# Substitutions in a minibinder against a DsrE family protein

A methionine on a helix, with glutamates close by, was the most distinctive residue of this site on a DsrE family protein from Pseudomonadota. The binder was a helical miniprotein of 63 residues. Every structure here was computed, and every statement about binding was inferred from those structures rather than measured.

Target sequence: MIRTIAVLAALGLTGAAHAGPDDFSYGPVFDSYGRVADIPDAEALPADTVLRVAFDIAEGADPGEVSRRIDSAARFINMHARAGLEPMNVEVAIVLHGRAAWDVTKADWYAAHQDGAENANAELVAQLIDLGGVRFFVCGQTAAYYDITGDDLLPGVQMSLSAMTAHALLQQDGYTLNPF

Starting binder: MLTPAETTFYKALRDLKRQIRRTGMTAAEFDRQIEEIFRRARAAGVDISDRSDRLRANVRSEL

The predicted pose of the binder on its target:
């Protein structure tokens, strides 16, 4: 009787894939955005938890790059879906002002103001709206300053009178501020 | 990634919640609308059988 013992554990527990960037993954809502880790030590959330949050984003991404701040909304949605919340119980709004408004402009406007770069955020914004139900608002005062019209905004992005106006209405509708 | 049918389903639930918050809704109209959303989702192949009571209760909490 031949005993074949495969010793695959020469490094023992030292090779355990715990903590670090390799423990981050996409999904279940977004497959290409919002990388998150499972946090087994976190306190469990009741399955009927409802989160209504508004992100306030003033900083733009570098030209041609995905905004880490906009991607954080995808992370927020993915992490709570993974934690057991129904996706429709996580209600996210994003209010953009300052240079962040540039990240939600159409290709022609973006290229004209970002040295010909493509807006890498266009697909992220589309997925956040279509899959995540995210509501996007651009400060109209910011838009006027940069000569951004409603026709220059990506599909589904709304023009607000101001970022202050958008936040006030969101807070009256039960959204809490996530300063990011 | 969500399928198109799942996306339509969750969008319909979000829209119903927003309508209730904005204008209110009677319990009878809520029952009609939520069951129509479930019927369409099931017909499109969305599996909601294990979650239907929780989903209904969550949207109903907006009344």
């Amino acid at each position: 009787m031949i005993r074949t013992i495969a010793v695959l554990a020469a490094l023992g527990l030292t090779g355990a894939a715990h903590a670090g960037p390799d423990d981050f993954s996409y999904g279940p809502v977004f497959d290409s955005y919002g990388r998150v880790a499972d946090i087994p030590d976190a306190e469990a959330l009741p399955a009927d938890t409802v989160l209504r949050v508004a992100f306030d984003i003033a900083e733009g991404a570098d030209p041609g790059e995905v905004s880490r701040r906009i991607d954080s909304a995808a992370r927020f949605i993915n992490m709570h879906a993974r934690a057991g919340l129904e996706p429709m119980n996580v209600e996210v709004a994003i209010v953009l002002h300052g240079r962040a408004a540039w990240d939600v402009t159409k290709a022609d406007w973006y290229a004209a103001h970002q040295d010909g770069a493509e807006n890498a955020n266009a697909e992220l914004v589309a997925q956040l709206i279509d899959l995540g139900g995210v509501r996007f608002f651009v400060c109209g005062q910011t838009a006027a300053y940069y000569d951004i019209t409603g026709d220059d905004l990506l599909p589904g992005v709304q023009m607000s009178l101001s970022a202050m106006t958008a936040h006030a209405l969101l807070q009256q509708d039960g959204y809490t501020l996530n300063p990011f | 990634m969500l399928t198109p049918a799942e996306t339509t389903f969750y969008k319909a639930l979000r829209d119903l919640k927003r309508q209730i918050r904005r204008t209110g809704m009677t319990a009878a109209e809520f029952d009609r609308q939520i069951e129509e959303i479930f019927r369409r989702a099931r017909a499109a192949g969305v599996d909601i059988s294990d979650r239907s009571d929780r989903l209904r209760a969550n949207v109903r909490s907006e009344l």

In the starting model, binder helices 1 and 3 lay around that methionine, target Met88, while the binder's N-terminus met the target loop from Pro28 to Asp31. Each trial altered the baseline, meaning the best design so far, and was compared with it.

1. R51W replaced binder Arg51 in helix 3, which formed a salt bridge with target Glu86. The variant's predicted grip was about as tight as before, and the baseline stood. Tryptophan found no lasting contact, and binder Tyr10 also lost its hydrogen bond to Glu86. The salt bridge seemed dispensable here, though new packing by binder Met1 and Arg14 may have compensated.

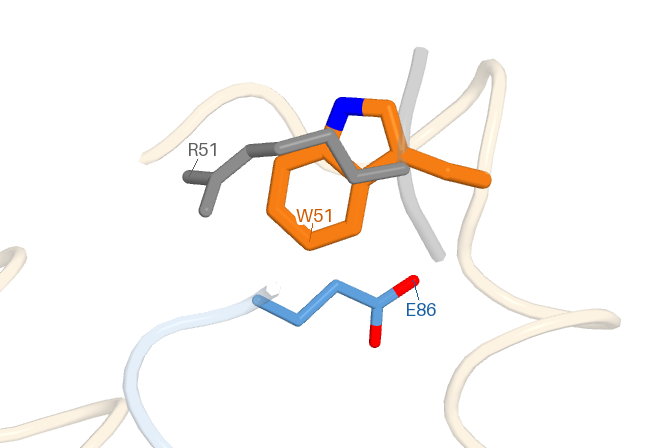
R51W beside target Glu86, with the old side chain in gray, the new one in orange and the target in blue. Dashes in these pictures mark polar contacts in a single prediction; the text follows the consensus of the predictions, so the two can differ.

2. V59L lengthened binder Val59, a helix 3 residue resting against target Met88. The modelled interaction gained strength over the baseline, and the substitution was kept. Leucine touched the same methionine, and its longer reach plausibly gave a snugger hydrophobic fit. Elsewhere, binder Leu2 gained a backbone hydrogen bond with target Val29, and binder Lys11 a salt bridge with target Asp130.

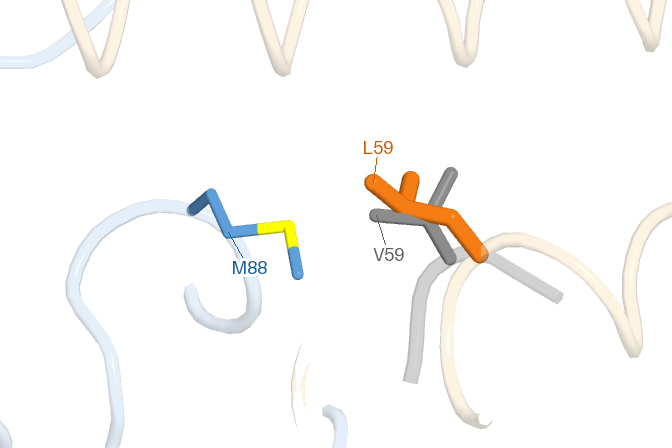
V59L beside target Met88.

3. K17R changed binder Lys17 in helix 1, which hydrogen-bonded to the backbone of target Met88 and formed a salt bridge with Glu91. With K17R installed, the design was predicted to be a superior binder and became the baseline. Arginine preserved both interactions and added packing against both residues, probably because its broad guanidinium group offered more surface with the same charge.

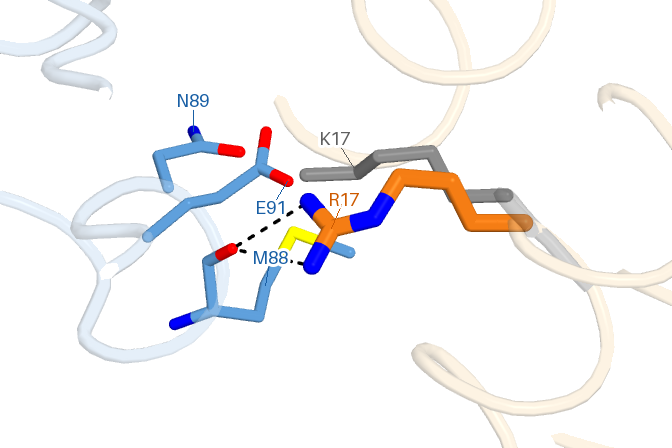
K17R with target Met88, Asn89 and Glu91.

4. Y10V and L55R came together. Binder Tyr10 in helix 1 hydrogen-bonded to target Glu86 and lay against Pro87 and Met88, while binder Leu55 in helix 3 touched Glu86 and Met88. According to the model, the pair likely diminished binding greatly, and it was dropped. Valine retained the packing partners without the hydrogen bond, and arginine paired with Glu86 while touching Met88. Losing the ring or placing a charge beside methionine could each have been responsible.

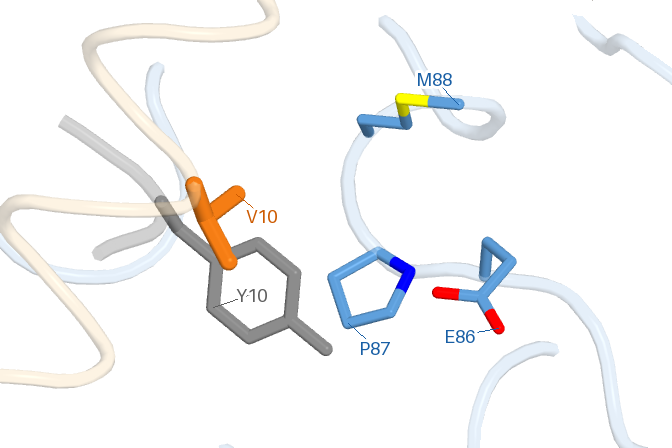
Y10V with target Glu86, Pro87 and Met88.

5. R17W replaced binder Arg17, which held the target's Met88 backbone and Glu91 carboxylate. Relative to the baseline, it made a far poorer predicted binder and was discarded. Tryptophan leaned on target Arg52, Glu91 and Tyr175, but aromatic packing apparently could not replace the lost hydrogen bond and salt bridge.

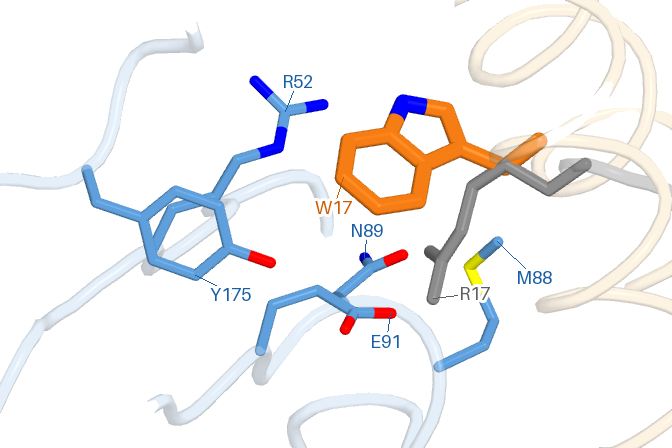
R17W among target Arg52, Met88, Asn89, Glu91 and Tyr175.

6. D31E lengthened the binder's own Asp31, a helix 2 residue with no regular target contact. Frankly, the mutant looked like a wash in the prediction, and it was not kept. Glutamate also stayed clear of the target, so preserving the charge away from the interface presumably changed little.

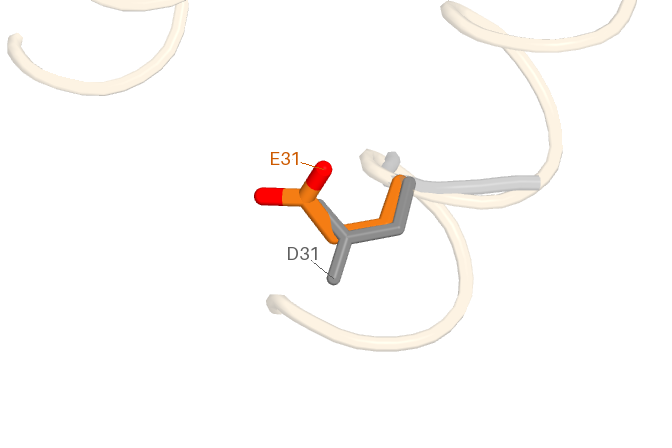
D31E, with no target residue near enough to be drawn.

7. R17Q put a neutral amide in place of binder Arg17, the partner of target Met88 and Glu91. The variant's computed grip was much looser than before, so arginine stayed. Glutamine still touched Met88 and hydrogen-bonded to Glu91, but lacked the salt bridge and the bond to the backbone. Polarity without arginine's charge and reach seemed insufficient.

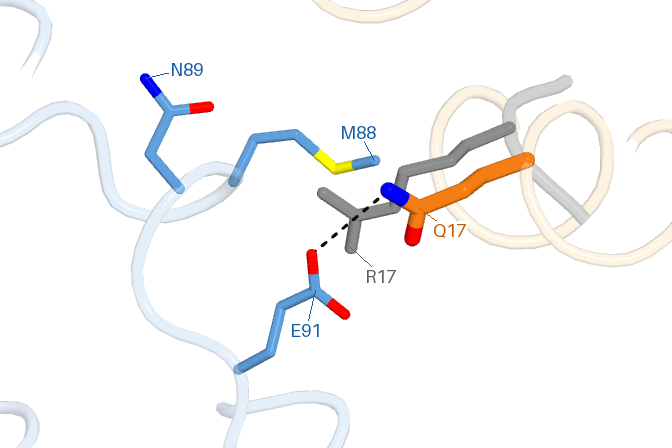
R17Q with target Met88, Asn89 and Glu91.

8. L59V returned binder Leu59, which lay against target Met88, to valine. The predicted interaction lost strength against the baseline, and leucine was retained. Valine now only grazed the methionine, supporting the inference from trial 2 that extra length helped.

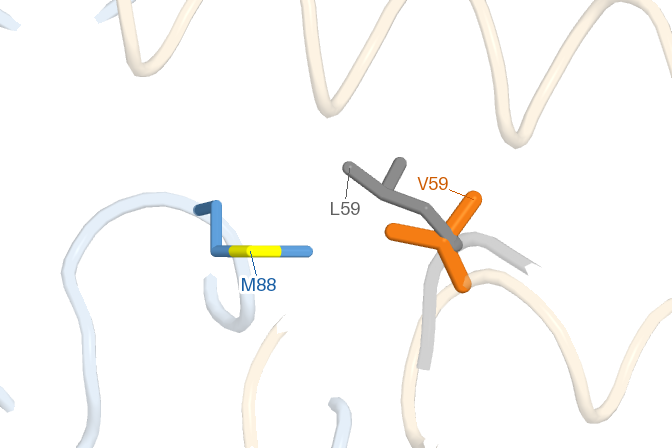
L59V beside target Met88.

9. R21I replaced binder Arg21 in helix 1, which formed a salt bridge with target Glu91 while sitting near the like charge of target Arg52. With R21I installed, the design was expected to be a far inferior binder and was set aside. Isoleucine made no persistent contact, suggesting that arginine's attraction to the acidic surface had outweighed any repulsion.

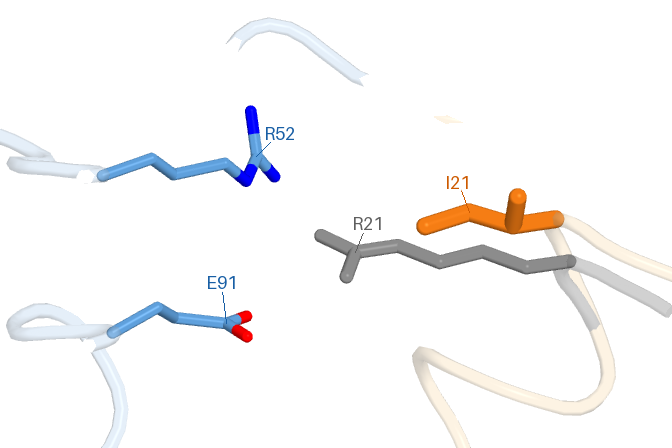
R21I with target Arg52 and Glu91.

10. N58Q extended binder Asn58 in helix 3, which only brushed target Asp48 and Asn89. From what the model said, it likely enhanced binding, and it entered the baseline. Glutamine packed against Asp48 and hydrogen-bonded to its backbone and to Asn89, probably because the extra methylene brought the amide within range. Binder Arg17 also gained a hydrogen bond to Asn89, while binder Arg21 lost its bridge to target Glu91.

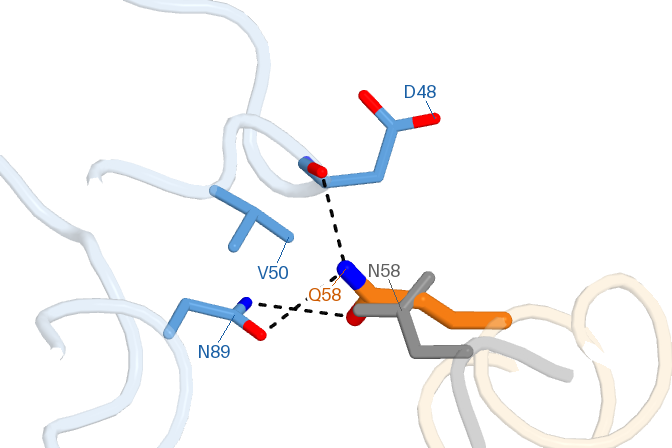
N58Q with target Asp48, Val50 and Asn89.

11. R17V shortened binder Arg17, which now bonded to the target's Met88 backbone, Asn89 and Glu91. Relative to the baseline, it made a much poorer binder in the model and was rejected. Valine scarcely reached Met88. Binder Arg21 switched from target Asp173 to Glu91, and binder Gln58 lost its bond to target Asp48, so Arg17 may also have helped position its neighbours.

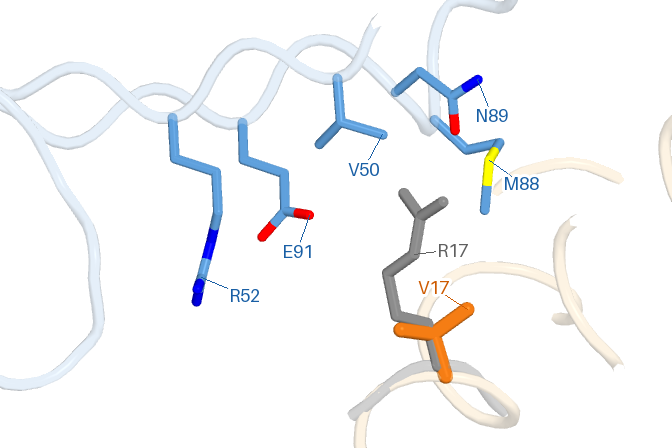
R17V among target Val50, Arg52, Met88, Asn89 and Glu91.

12. Y10F removed the hydroxyl of binder Tyr10, which hydrogen-bonded to target Glu86 while the ring covered Pro87 and Met88. The mutant looked like a large step backward in predicted binding, and tyrosine stayed. Phenylalanine touched only Pro87, and the binder's N-terminus lost contacts. The hydroxyl may have helped seat the ring, although the hydrogen bond alone was an incomplete explanation, since trial 1 had lost it at no evident cost.

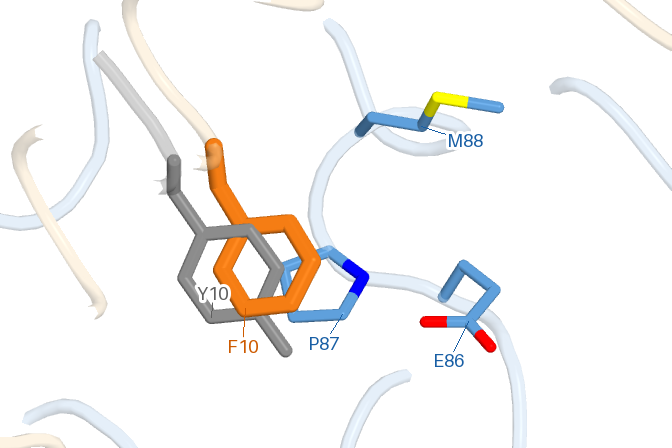
Y10F with target Glu86, Pro87 and Met88.

13. M1S changed binder Met1 in the N-terminal loop, which used its backbone to hydrogen-bond with target Pro28 and Asp31 and packed against Asp31 and Leu131. The variant's modelled grip was hardly tighter or looser than before, so Met1 remained. Serine lost the Pro28 and Leu131 contacts but held Asp31 and touched target Phe30, which apparently sufficed.

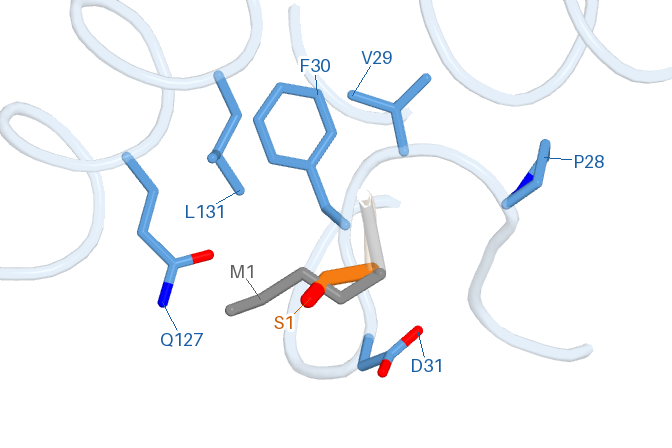
M1S near target Pro28, Phe30, Asp31 and Leu131.

14. D53P and L55I both altered helix 3, where binder Asp53 had no stable target contact and binder Leu55 now touched only target Glu86. The computed interaction gained strength over the baseline, and both substitutions were carried forward. Proline stayed off the target, while isoleucine reached Met88 as well as Glu86. Better packing or a proline effect on the local backbone could have helped, but neither was tested alone.

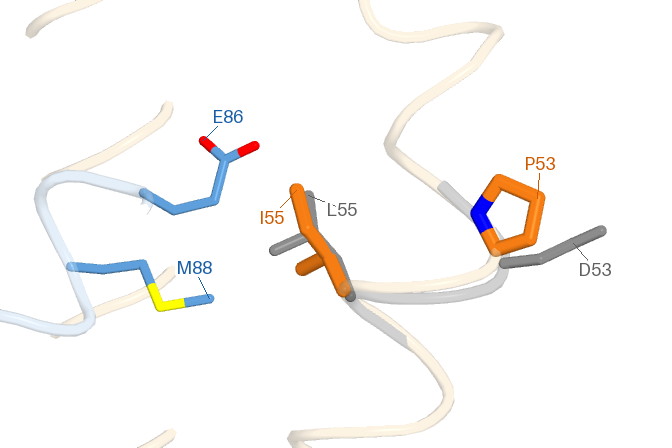
L55I and D53P with target Glu86 and Met88.

15. M1I and R51Q replaced binder Met1, which contacted target Pro28, Asp31 and Leu131, and binder Arg51, which formed a salt bridge with target Glu86. By the model's account, the pair likely weakened binding sharply, and neither was kept. Isoleucine touched Pro28 and Asp31 without the backbone hydrogen bonds, and glutamine hardly met Glu86. Each position had tolerated a different substitution earlier, so the cause may have been these particular residues or the loosening of both regions at once.

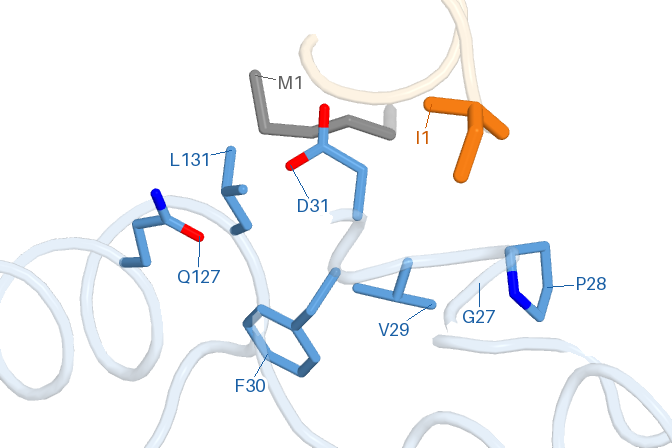
M1I near target Pro28, Val29, Asp31 and Leu131.

16. R14T and R21V both altered helix 1. Binder Arg14 lay against target Met88 and Gly133, while binder Arg21 touched target Arg52 and bonded to the backbone and carboxylate of Asp173. Relative to the baseline, the pair made a far poorer predicted binder and was dropped. Threonine only skimmed Met88, and valine found no regular partner. The loss at position 21 echoed trial 9, leaving the share due to R14T unknown.

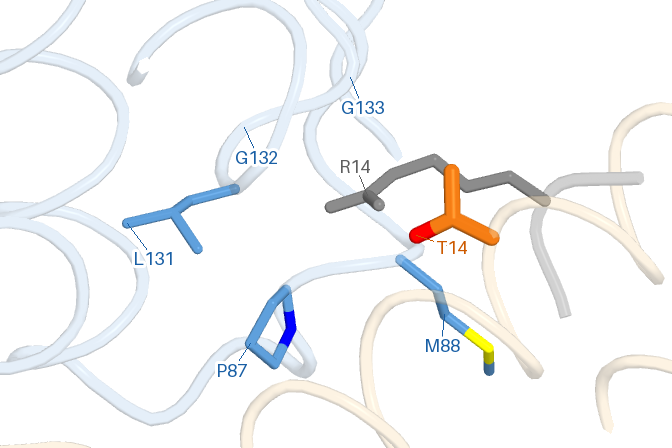
R14T with target Pro87, Met88, Leu131, Gly132 and Gly133.

The best design overall came from trial 14 and carried K17R, D53P, L55I, N58Q and V59L. It was predicted to bind far better than the start, with a confidently modelled interface.

Final binder: MLTPAETTFYKALRDLRRQIRRTGMTAAEFDRQIEEIFRRARAAGVDISDRSPRIRAQLRSEL

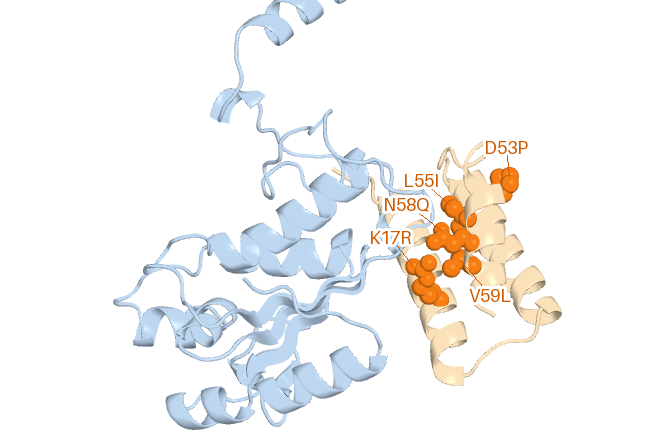
The final complex, with the target in pale blue, the binder in pale orange and side chains that differ from the start as orange spheres.

For this target, the predictions favored nonpolar packing around Met88, bordered by long polar side chains. On binder helix 1, that meant tyrosine at position 10 for target Glu86, Pro87 and Met88, and arginine at 17 for the Met88 backbone, Asn89 and Glu91. Arginine at 21 served target Glu91 or Asp173. Binder Leu13 and Arg14 also lay against the methionine, though neither was tested alone.

On binder helix 3, the predictions preferred glutamine at 58, long enough to reach target Asp48 and Asn89. They preferred leucine to valine at 59, although its contact with Met88 was not evident in the final model, and supported isoleucine at 55 together with proline at 53. Binder positions 1, 31 and 51 each tolerated a single substitution. The changes to avoid, on these predictions, were uncharged residues at 17 or 21, removal of the Tyr10 hydroxyl and, more tentatively, giving up the N-terminal backbone hydrogen bonds and the Arg51 salt bridge together.